Mutating a nanobody against an actinomycete glyoxalase-family protein

The target was a glyoxalase/fosfomycin resistance/dioxygenase domain-containing protein from Actinomycetes.

Target sequence: MSLDLIVVYTSRLDACHEFYASLGLTLVRERHGSGPEHYAATLADGTVVELYPARPDRLTGYLRLGLVLAADSPLPRGRHLLTDPDGRSVDVRVG

Starting nanobody, numbered sequentially: QVQLVESGGGLVQPGGSLRLSCAASGIDILVSRAGWYRQAPGKQRELVARSFLNLPPKYADSVKGRFTISRDNDKSTVYLQMNSLKPEDTAVYYCNIVDFGTARGLPQDSWGQGTQVTVSS

Co-folded model of the target and the binder:
């Protein structure tokens, strides 16, 4: 079993895009049919992560993510606990 | 308590240069988005420059090639180098820092009190 897709619903799409892009995710802007603009990134293991706009009653809410970044990250080697624009914990490990 | 103290503003002739500094205390600016904004009388505050981790620095079109944002993370200080200054650059300049390194809920958004830059002959 492997993770194929995770969708993070947010009312702060642009802020979340900037935050996750700042960590090194290559987020591609997408729009399918008449649906809303959203962002997608494919991780090194093939997992797709989407940032998707939603109303407050459909937000993903609290979620803790563990991300492993490449050694060329601007963050020092080791572990960093960050908070994304929606208050989610993002546990980052570098190198 | 987060405190942001801007310095380096003043009166300068057109074509001159200034370097603004924003000394931050109470936060680690490494995992922060740092920015400079400006507001001229009767106008809305506008983004001038922004720096955030892996992202290329963002600049207002009116200042590209003339202004450079930089930071010294060890000194918790953000800089704005302003070259080839024009009268249109006259404004109060504000430092903004958004700290994503806190584990106590939402990221903390902090602003300085501003420093005046006046460009006139």
């Amino acid at each position: 079993m492997s993770l194929d897709l995770i969708v993070v619903y947010t009312s702060r799409l642009d802020a979340c895009h900037e935050f996750y892009a700042s960590l090194g995710l290559t987020l591609v802007r997408e729009r399918h049919g008449s649906g809303p603009e959203h962002y997608a990134a494919t991780l090194a293991d093939g997992t797709v992560v989407e940032l998707y706009p939603a109303r407050p009653d459909r937000l993903t809410g609290y979620l803790r993510l563990g991300l492993v970044l490449a050694a060329d990250s601007p963050l020092p080697r080791g572990r960093h606990l960050l908070t994304d624009p929606d208050g989610r914990s993002v546990d980052v490990r570098v190198g | 308590q987060v405190q942001l103290v801007e310095s380096g503003g003043g009166l300068v002739q057109p074509g001159g240069s200034l370097r603004l500094s924003c000394a931050a205390s109470g936060i680690d600016i490494l995992v922060s988005r740092a920015g400079w904004y400006r507001q001229a009388p009767g106008k809305q505050r506008e983004l001038v420059a922004r720096s955030f981790l892996n992202l290329p620095p963002k600049y207002a079109d009116s200042v590209k090639g003339r202004f450079t944002i930089s930071r010294d993370n060890d000194k918790s200080t953000v800089y704005l180098q302003m070259n080839s200054l024009k009268p249109e650059d006259t404004a109060v300049y504000y430092c903004n820092i958004v700290d994503f390194g806190t584990a106590r809920g939402l990221p903390q958004d902090s602003w300085g009190q501003g420093t005046q830059v006046t460009v006139s002959s």

Nothing here was measured; every structure and outcome is a computed prediction.

The first mutant combined G101N and G105R in the binder's CDR3. Gly101 had grazed the target's Leu81 and Leu82, and Gly105 its Thr83 and Gly87. With these mutations, the binder was predicted to bind less tightly. It could not be placed reliably, perhaps because the loop needed glycine's flexibility or small size.

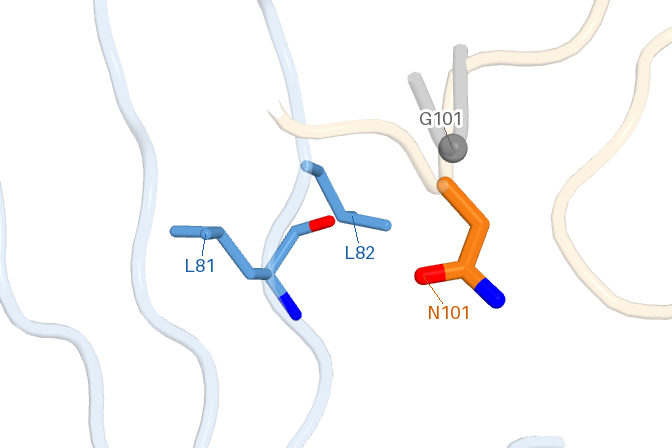
G101N beside the target's Leu81 and Leu82, with the old side chain gray, the new one orange and target residues blue. Dashes in these pictures mark polar contacts in a single prediction; the discussion ignores those that don't recur across predictions.

Next came F52N and L106N. In CDR2, Phe52 had rested against the target's Glu18, Phe19 and Ser22, while Leu106 in CDR3 met its Asp86. Applied to this binder, the pair yielded a far looser predicted binder, with no dependable pose. Asparagine probably could not replace the nonpolar surface lost at one or both positions.

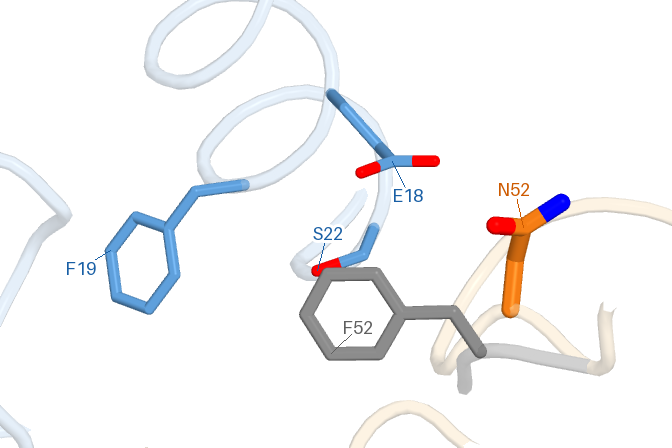
F52N, overlaid on the earlier pose, with the target's Glu18, Phe19 and Ser22.

F100P and G105Y changed CDR3. Phe100 had lain against the target's Phe19 and Pro85 and made a backbone hydrogen bond with its Thr83, which Gly105 skimmed. This form was predicted to grip much less tightly, and its placement was uncertain. Proline lacks both an aromatic ring and a backbone NH, although the bulky tyrosine could also have been responsible.

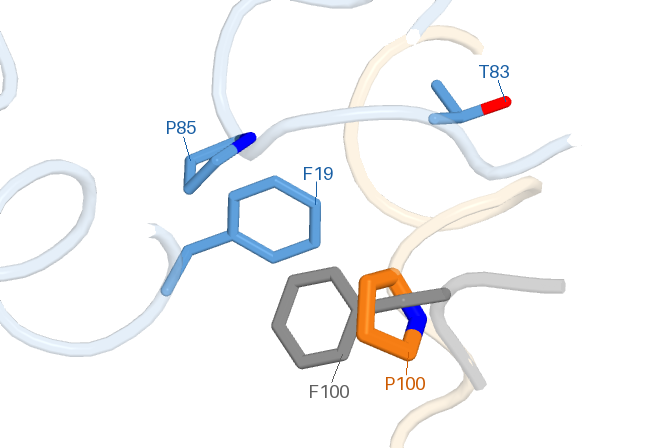
F100P, overlaid on the earlier pose, with the target's Phe19, Thr83 and Pro85.

L30N replaced a CDR1 leucine touching the target's Leu75 and Pro76, while F52G removed the ring against its Glu18, Phe19 and Ser22. Our model suggested that these mutations severely hindered recognition. No trustworthy complex emerged, plausibly because both gave up hydrophobic contact.

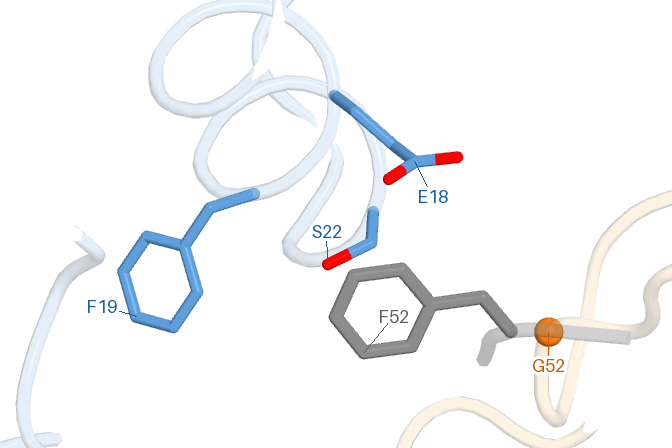
F52G, overlaid on the earlier pose, with the target's Glu18, Phe19 and Ser22.

V31L and N54A followed. Val31 had touched the target's Leu82; Asn54 had contacted its Ser22 and Pro74, hydrogen-bonding to the Ser22 backbone through both side chain and main chain. Once these were made, the binder was expected to grip more tightly, and it became the incumbent. Leu31 additionally reached the target's Leu75 and His80. Ala54 kept the main-chain bond and the Pro74 contact, though the binder's Leu53 lost Pro74. The longer leucine may have filled a hydrophobic space, and the asparagine's side-chain bond seemed dispensable.

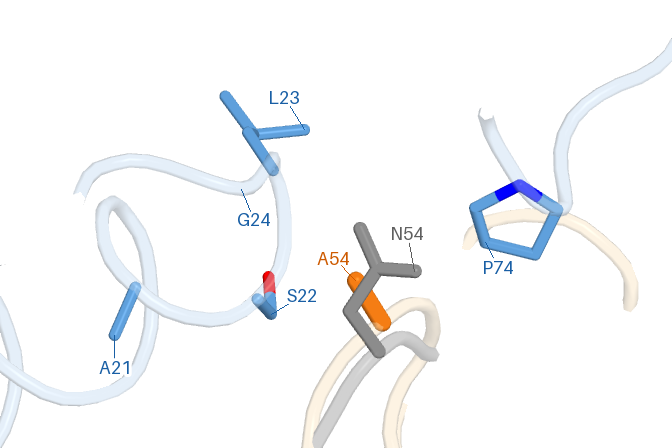
N54A with the target's Ala21, Ser22, Leu23, Gly24 and Pro74.

The next mutant carried R33S, L53V and T102S. Arg33 had formed a salt bridge with the target's Glu18, Leu53 had met its Ser22 and Leu75, and Thr102 had hydrogen-bonded through the backbone to its Thr83. Following these mutations, predicted binding was far weaker, without a reliable pose. Serine cannot form that salt bridge, but the other shortened side chains may have mattered too.

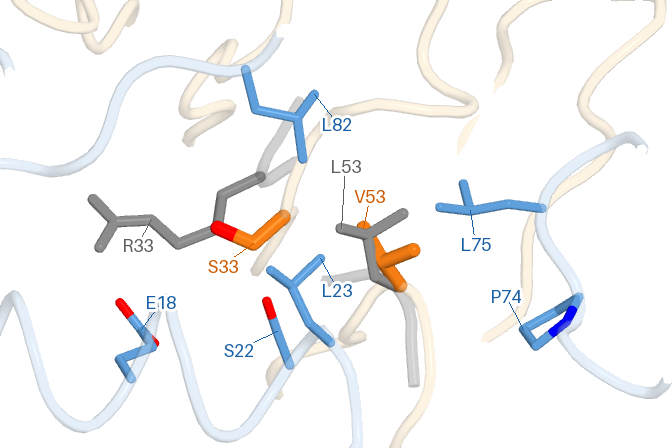
L53V and R33S with the target's Glu18, Ser22, Leu75 and neighbors.

L53R, A54R and F100L altered Leu53, against the target's Ser22 and Leu75; Ala54, at its Ser22 and Pro74; and Phe100, on its Phe19 and Pro85. With this trio, the binder appeared in the model to bind far less tightly. Its position was unresolved. Adjacent arginines probably suited the largely nonpolar patch poorly, and leucine may have been an inadequate substitute for the ring.

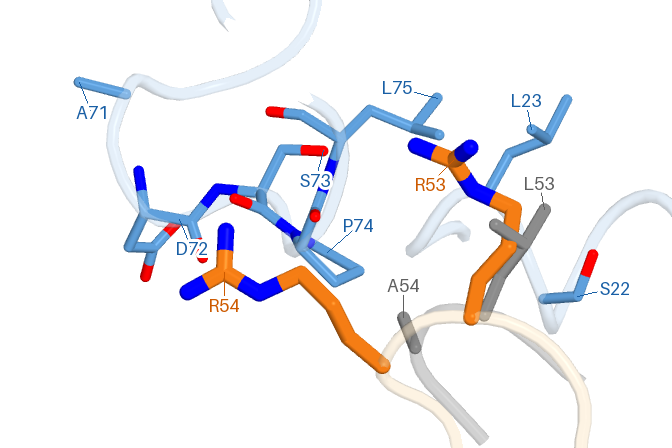
A54R and L53R, overlaid on the earlier pose, with the target's Ser22, Pro74, Leu75 and neighbors.

L31V, T102V and A103L came next. Leu31 had spanned the target's Leu75, His80 and Leu82, Thr102 had bonded to its Thr83, and Ala103 had brushed its Leu81 and Thr83. Together they yielded a binder predicted to be about equivalent to the incumbent, which stayed. Val31 retained only Leu82, Val102 added packing against Thr83 while keeping the bond, and Leu103 settled against Leu81. Gains in CDR3 may have offset the loss in CDR1.

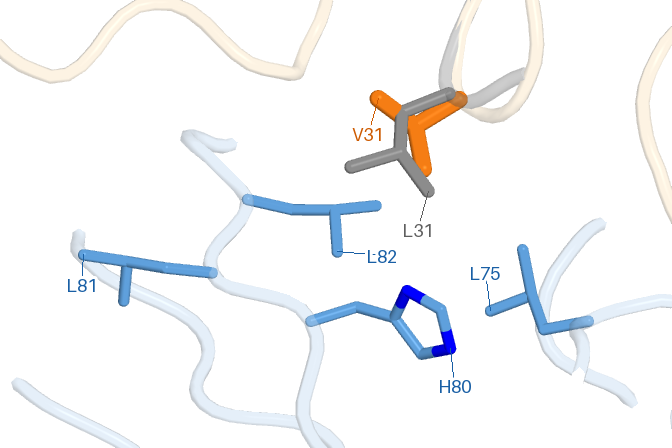
L31V with the target's Leu75, His80, Leu81 and Leu82.

F100A, R104H and G105S changed the ring on the target's Phe19 and Pro85 and two residues only lightly touching its Thr83 region. This form gripped far less tightly in the prediction and had no convincing pose. Losing the ring was the likeliest cause, though it was not tested alone.

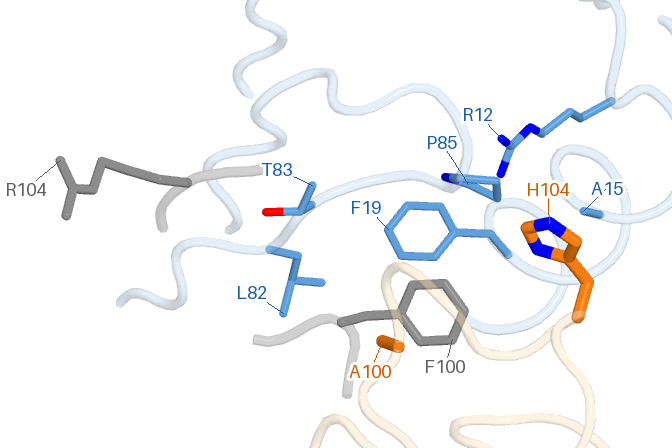
F100A and R104H with the target's Phe19, Thr83, Pro85 and neighbors.

L53G removed the side chain against the target's Ser22 and Leu75, and T102L replaced the threonine bonded to its Thr83. Our model suggested that the pair greatly hindered recognition. Leu102 kept the backbone bond, but Gly53 only grazed Ser22 and Pro74. Elsewhere, the binder's Leu30 lost the target's Leu75, and Leu106 lost Asp86. Removing Leu53 may have loosened the hydrophobic cluster around Leu75.

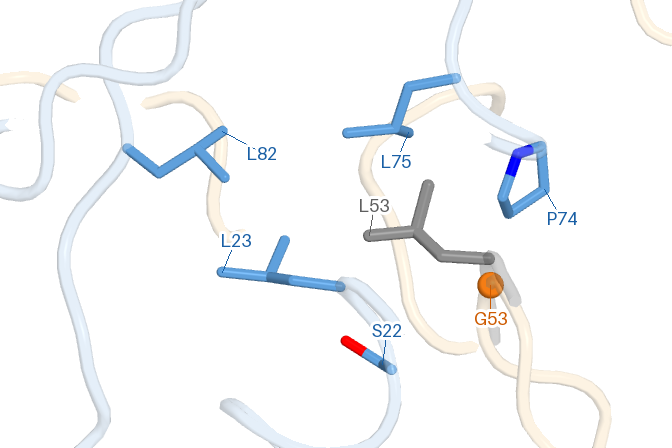
L53G with the target's Ser22, Leu23, Pro74, Leu75 and Leu82.

F100Y and T102V changed two residues whose backbones bonded to the target's Thr83, with Phe100 also covering its Phe19 and Pro85. Once both were made, the binder was predicted to grip more tightly, and it replaced the incumbent. Tyr100 preserved the ring's contacts and the backbone bond, while Val102 kept its own bond and added packing against Thr83. That packing may have helped; the contacts revealed no role for the tyrosine's hydroxyl.

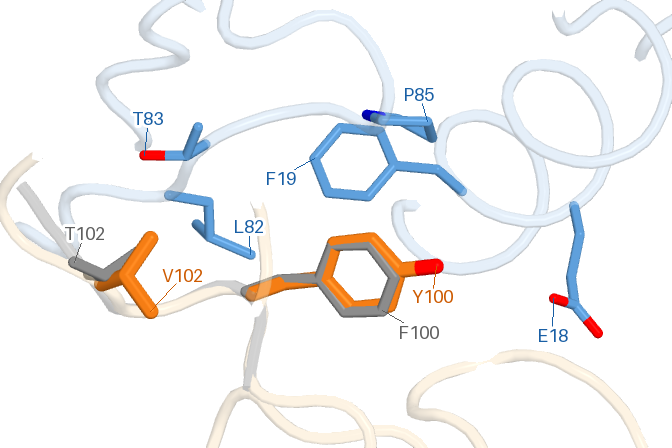
F100Y and T102V with the target's Phe19, Thr83, Pro85 and neighbors.

L31V, A54G and Y100F trimmed Leu31, on the target's Leu75, His80 and Leu82; Ala54, at its Ser22 and Pro74; and Tyr100, on its Phe19 and Pro85. Following these mutations, the modelled binding was weaker. Val31 touched only Leu82, and Gly54 kept its backbone bond but lost Pro74, which the binder's Leu53 picked up. Phe100 made the same contacts as tyrosine. Reduced packing at positions 31 and 54 offered a plausible explanation.

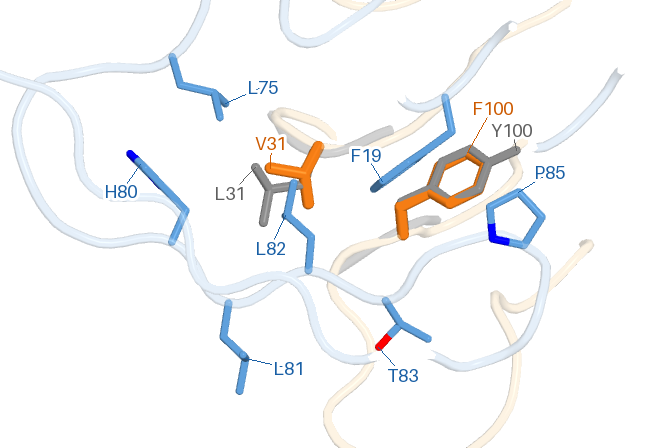
Y100F and L31V with the target's Phe19, Leu75, His80, Leu82, Pro85 and neighbors.

Another mutant combined L31F and Y100F, at those same target patches, with L106K, replacing the leucine against the target's Asp86. With these, the binder was predicted to bind less tightly. Both phenylalanines preserved their predecessors' contacts, although the binder's Leu30 lost the target's Leu75. Lys106 still touched Asp86 but approached the target's Arg12, so charge repulsion may have contributed.

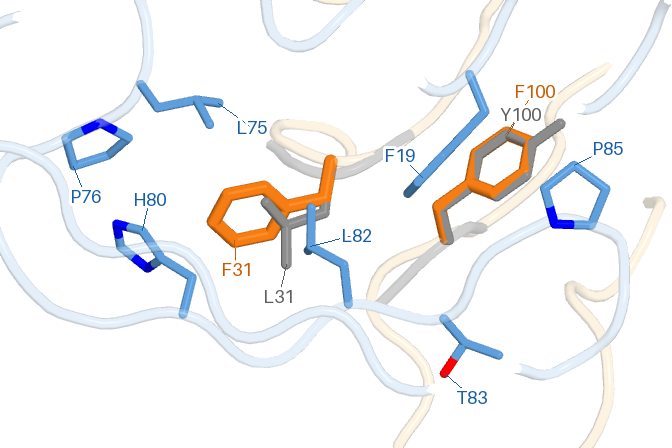
Y100F and L31F with the target's Phe19, Leu75, His80, Leu82, Pro85 and neighbors.

L30I and P107R followed. Leu30 had contacted the target's Leu75 and Pro76, and Pro107 had nestled against its Thr83, Asp84 and Pro85. Applied to the incumbent, they yielded a much looser predicted binder. Ile30 kept only Pro76, Arg107 merely brushed Pro85, and the binder's Leu106 lost Asp86. Proline's compact, rigid ring had probably helped seat CDR3.

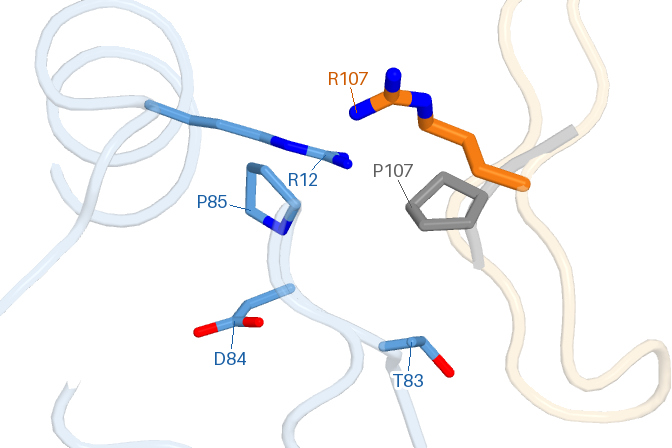
P107R with the target's Arg12, Thr83, Asp84 and Pro85.

D28N, A103R and L106I came together. In the incumbent, neither Asp28 nor Ala103 touched the target consistently, while Leu106 met its Asp86. This form was predicted to grip more tightly and became the incumbent. Arg103 lay against the target's Leu81, Asn28 still made no steady contact, and Ile106 only skimmed the target's Arg12, Pro85, Asp86 and Gly87. The binder's Leu31 lost Leu75. These mixed changes did not clearly explain the gain.

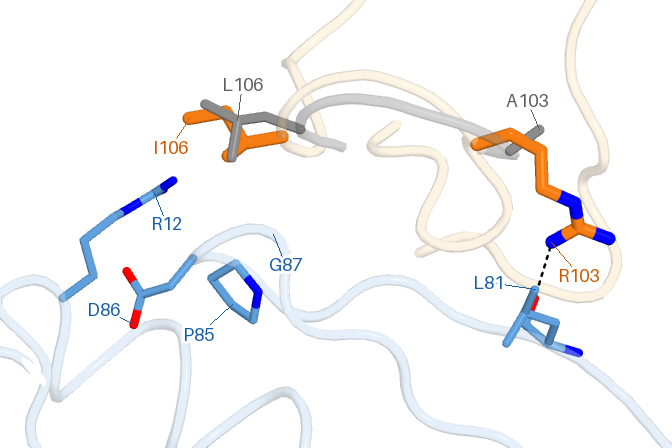
L106I and A103R with the target's Arg12, Leu81, Pro85, Asp86 and Gly87.

V102I and R103L changed the residues against the target's Thr83 and Leu81, respectively. Our model suggested that they left recognition about the same, and the incumbent stayed. Ile102 preserved both bond and packing, while Leu103 made no lasting contact. The binder's Leu31 regained the target's Leu75 and Tyr100 reached Asp84, possibly compensating.

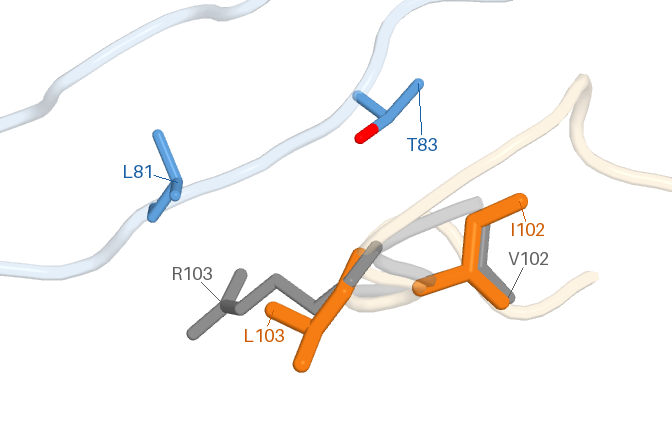
V102I and R103L with the target's Leu81 and Thr83.

Y100R and V102I replaced the ring on the target's Phe19 and Pro85 and the valine against its Thr83. Once these were made, the binder was expected to grip far more loosely, and no reliable pose was found. Because Ile102 had been tolerated in the preceding mutant, suspicion fell on exchanging an aromatic ring for a charge at a hydrophobic site.

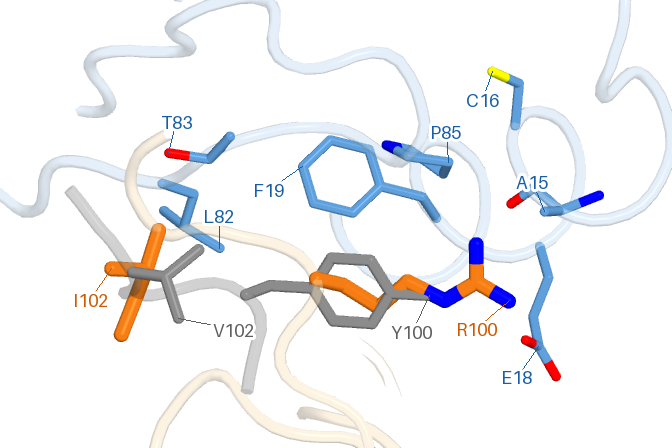
Y100R and V102I, overlaid on the earlier pose, with the target's Phe19, Thr83, Pro85 and neighbors.

The best design carried D28N, V31L, N54A, F100Y, T102V, A103R and L106I. It was predicted to bind far better than the starting nanobody, with a confidently modelled interface.

Final sequence: QVQLVESGGGLVQPGGSLRLSCAASGINILLSRAGWYRQAPGKQRELVARSFLALPPKYADSVKGRFTISRDNDKSTVYLQMNSLKPEDTAVYYCNIVDYGVRRGIPQDSWGQGTQVTVSS

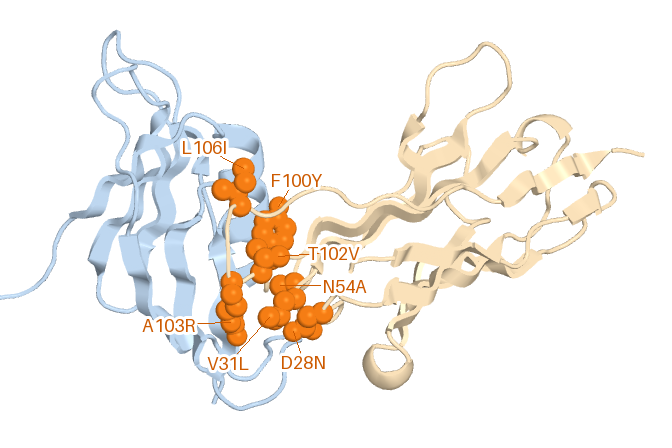
The final complex, with the target pale blue, the binder pale orange and side chains differing from the start as orange spheres.

Although mutations were always tested in groups, the predictions favored a recognizable pattern. The target's Phe19 and Pro85 suited an aromatic residue at binder position 100, and its Thr83 suited backbone hydrogen bonds from positions 100 and 102, with valine or isoleucine at 102 and Pro107 alongside. The helix bearing Glu18 and Ser22 was best met by Phe52, Leu55, a backbone bond from Ala54, and salt bridges from Arg33 and Arg50. Binder leucines at 30, 31 and 53 covered the hydrophobic patch around the target's Leu75 and Leu82, while position 103 was more permissive. The predictions argued against losing the rings at 52, 100 or 107, shrinking or charging Leu53, and placing lysine at 106 near the target's Arg12. They also favored retaining the binder's Gly101 and Gly105, though with less certainty.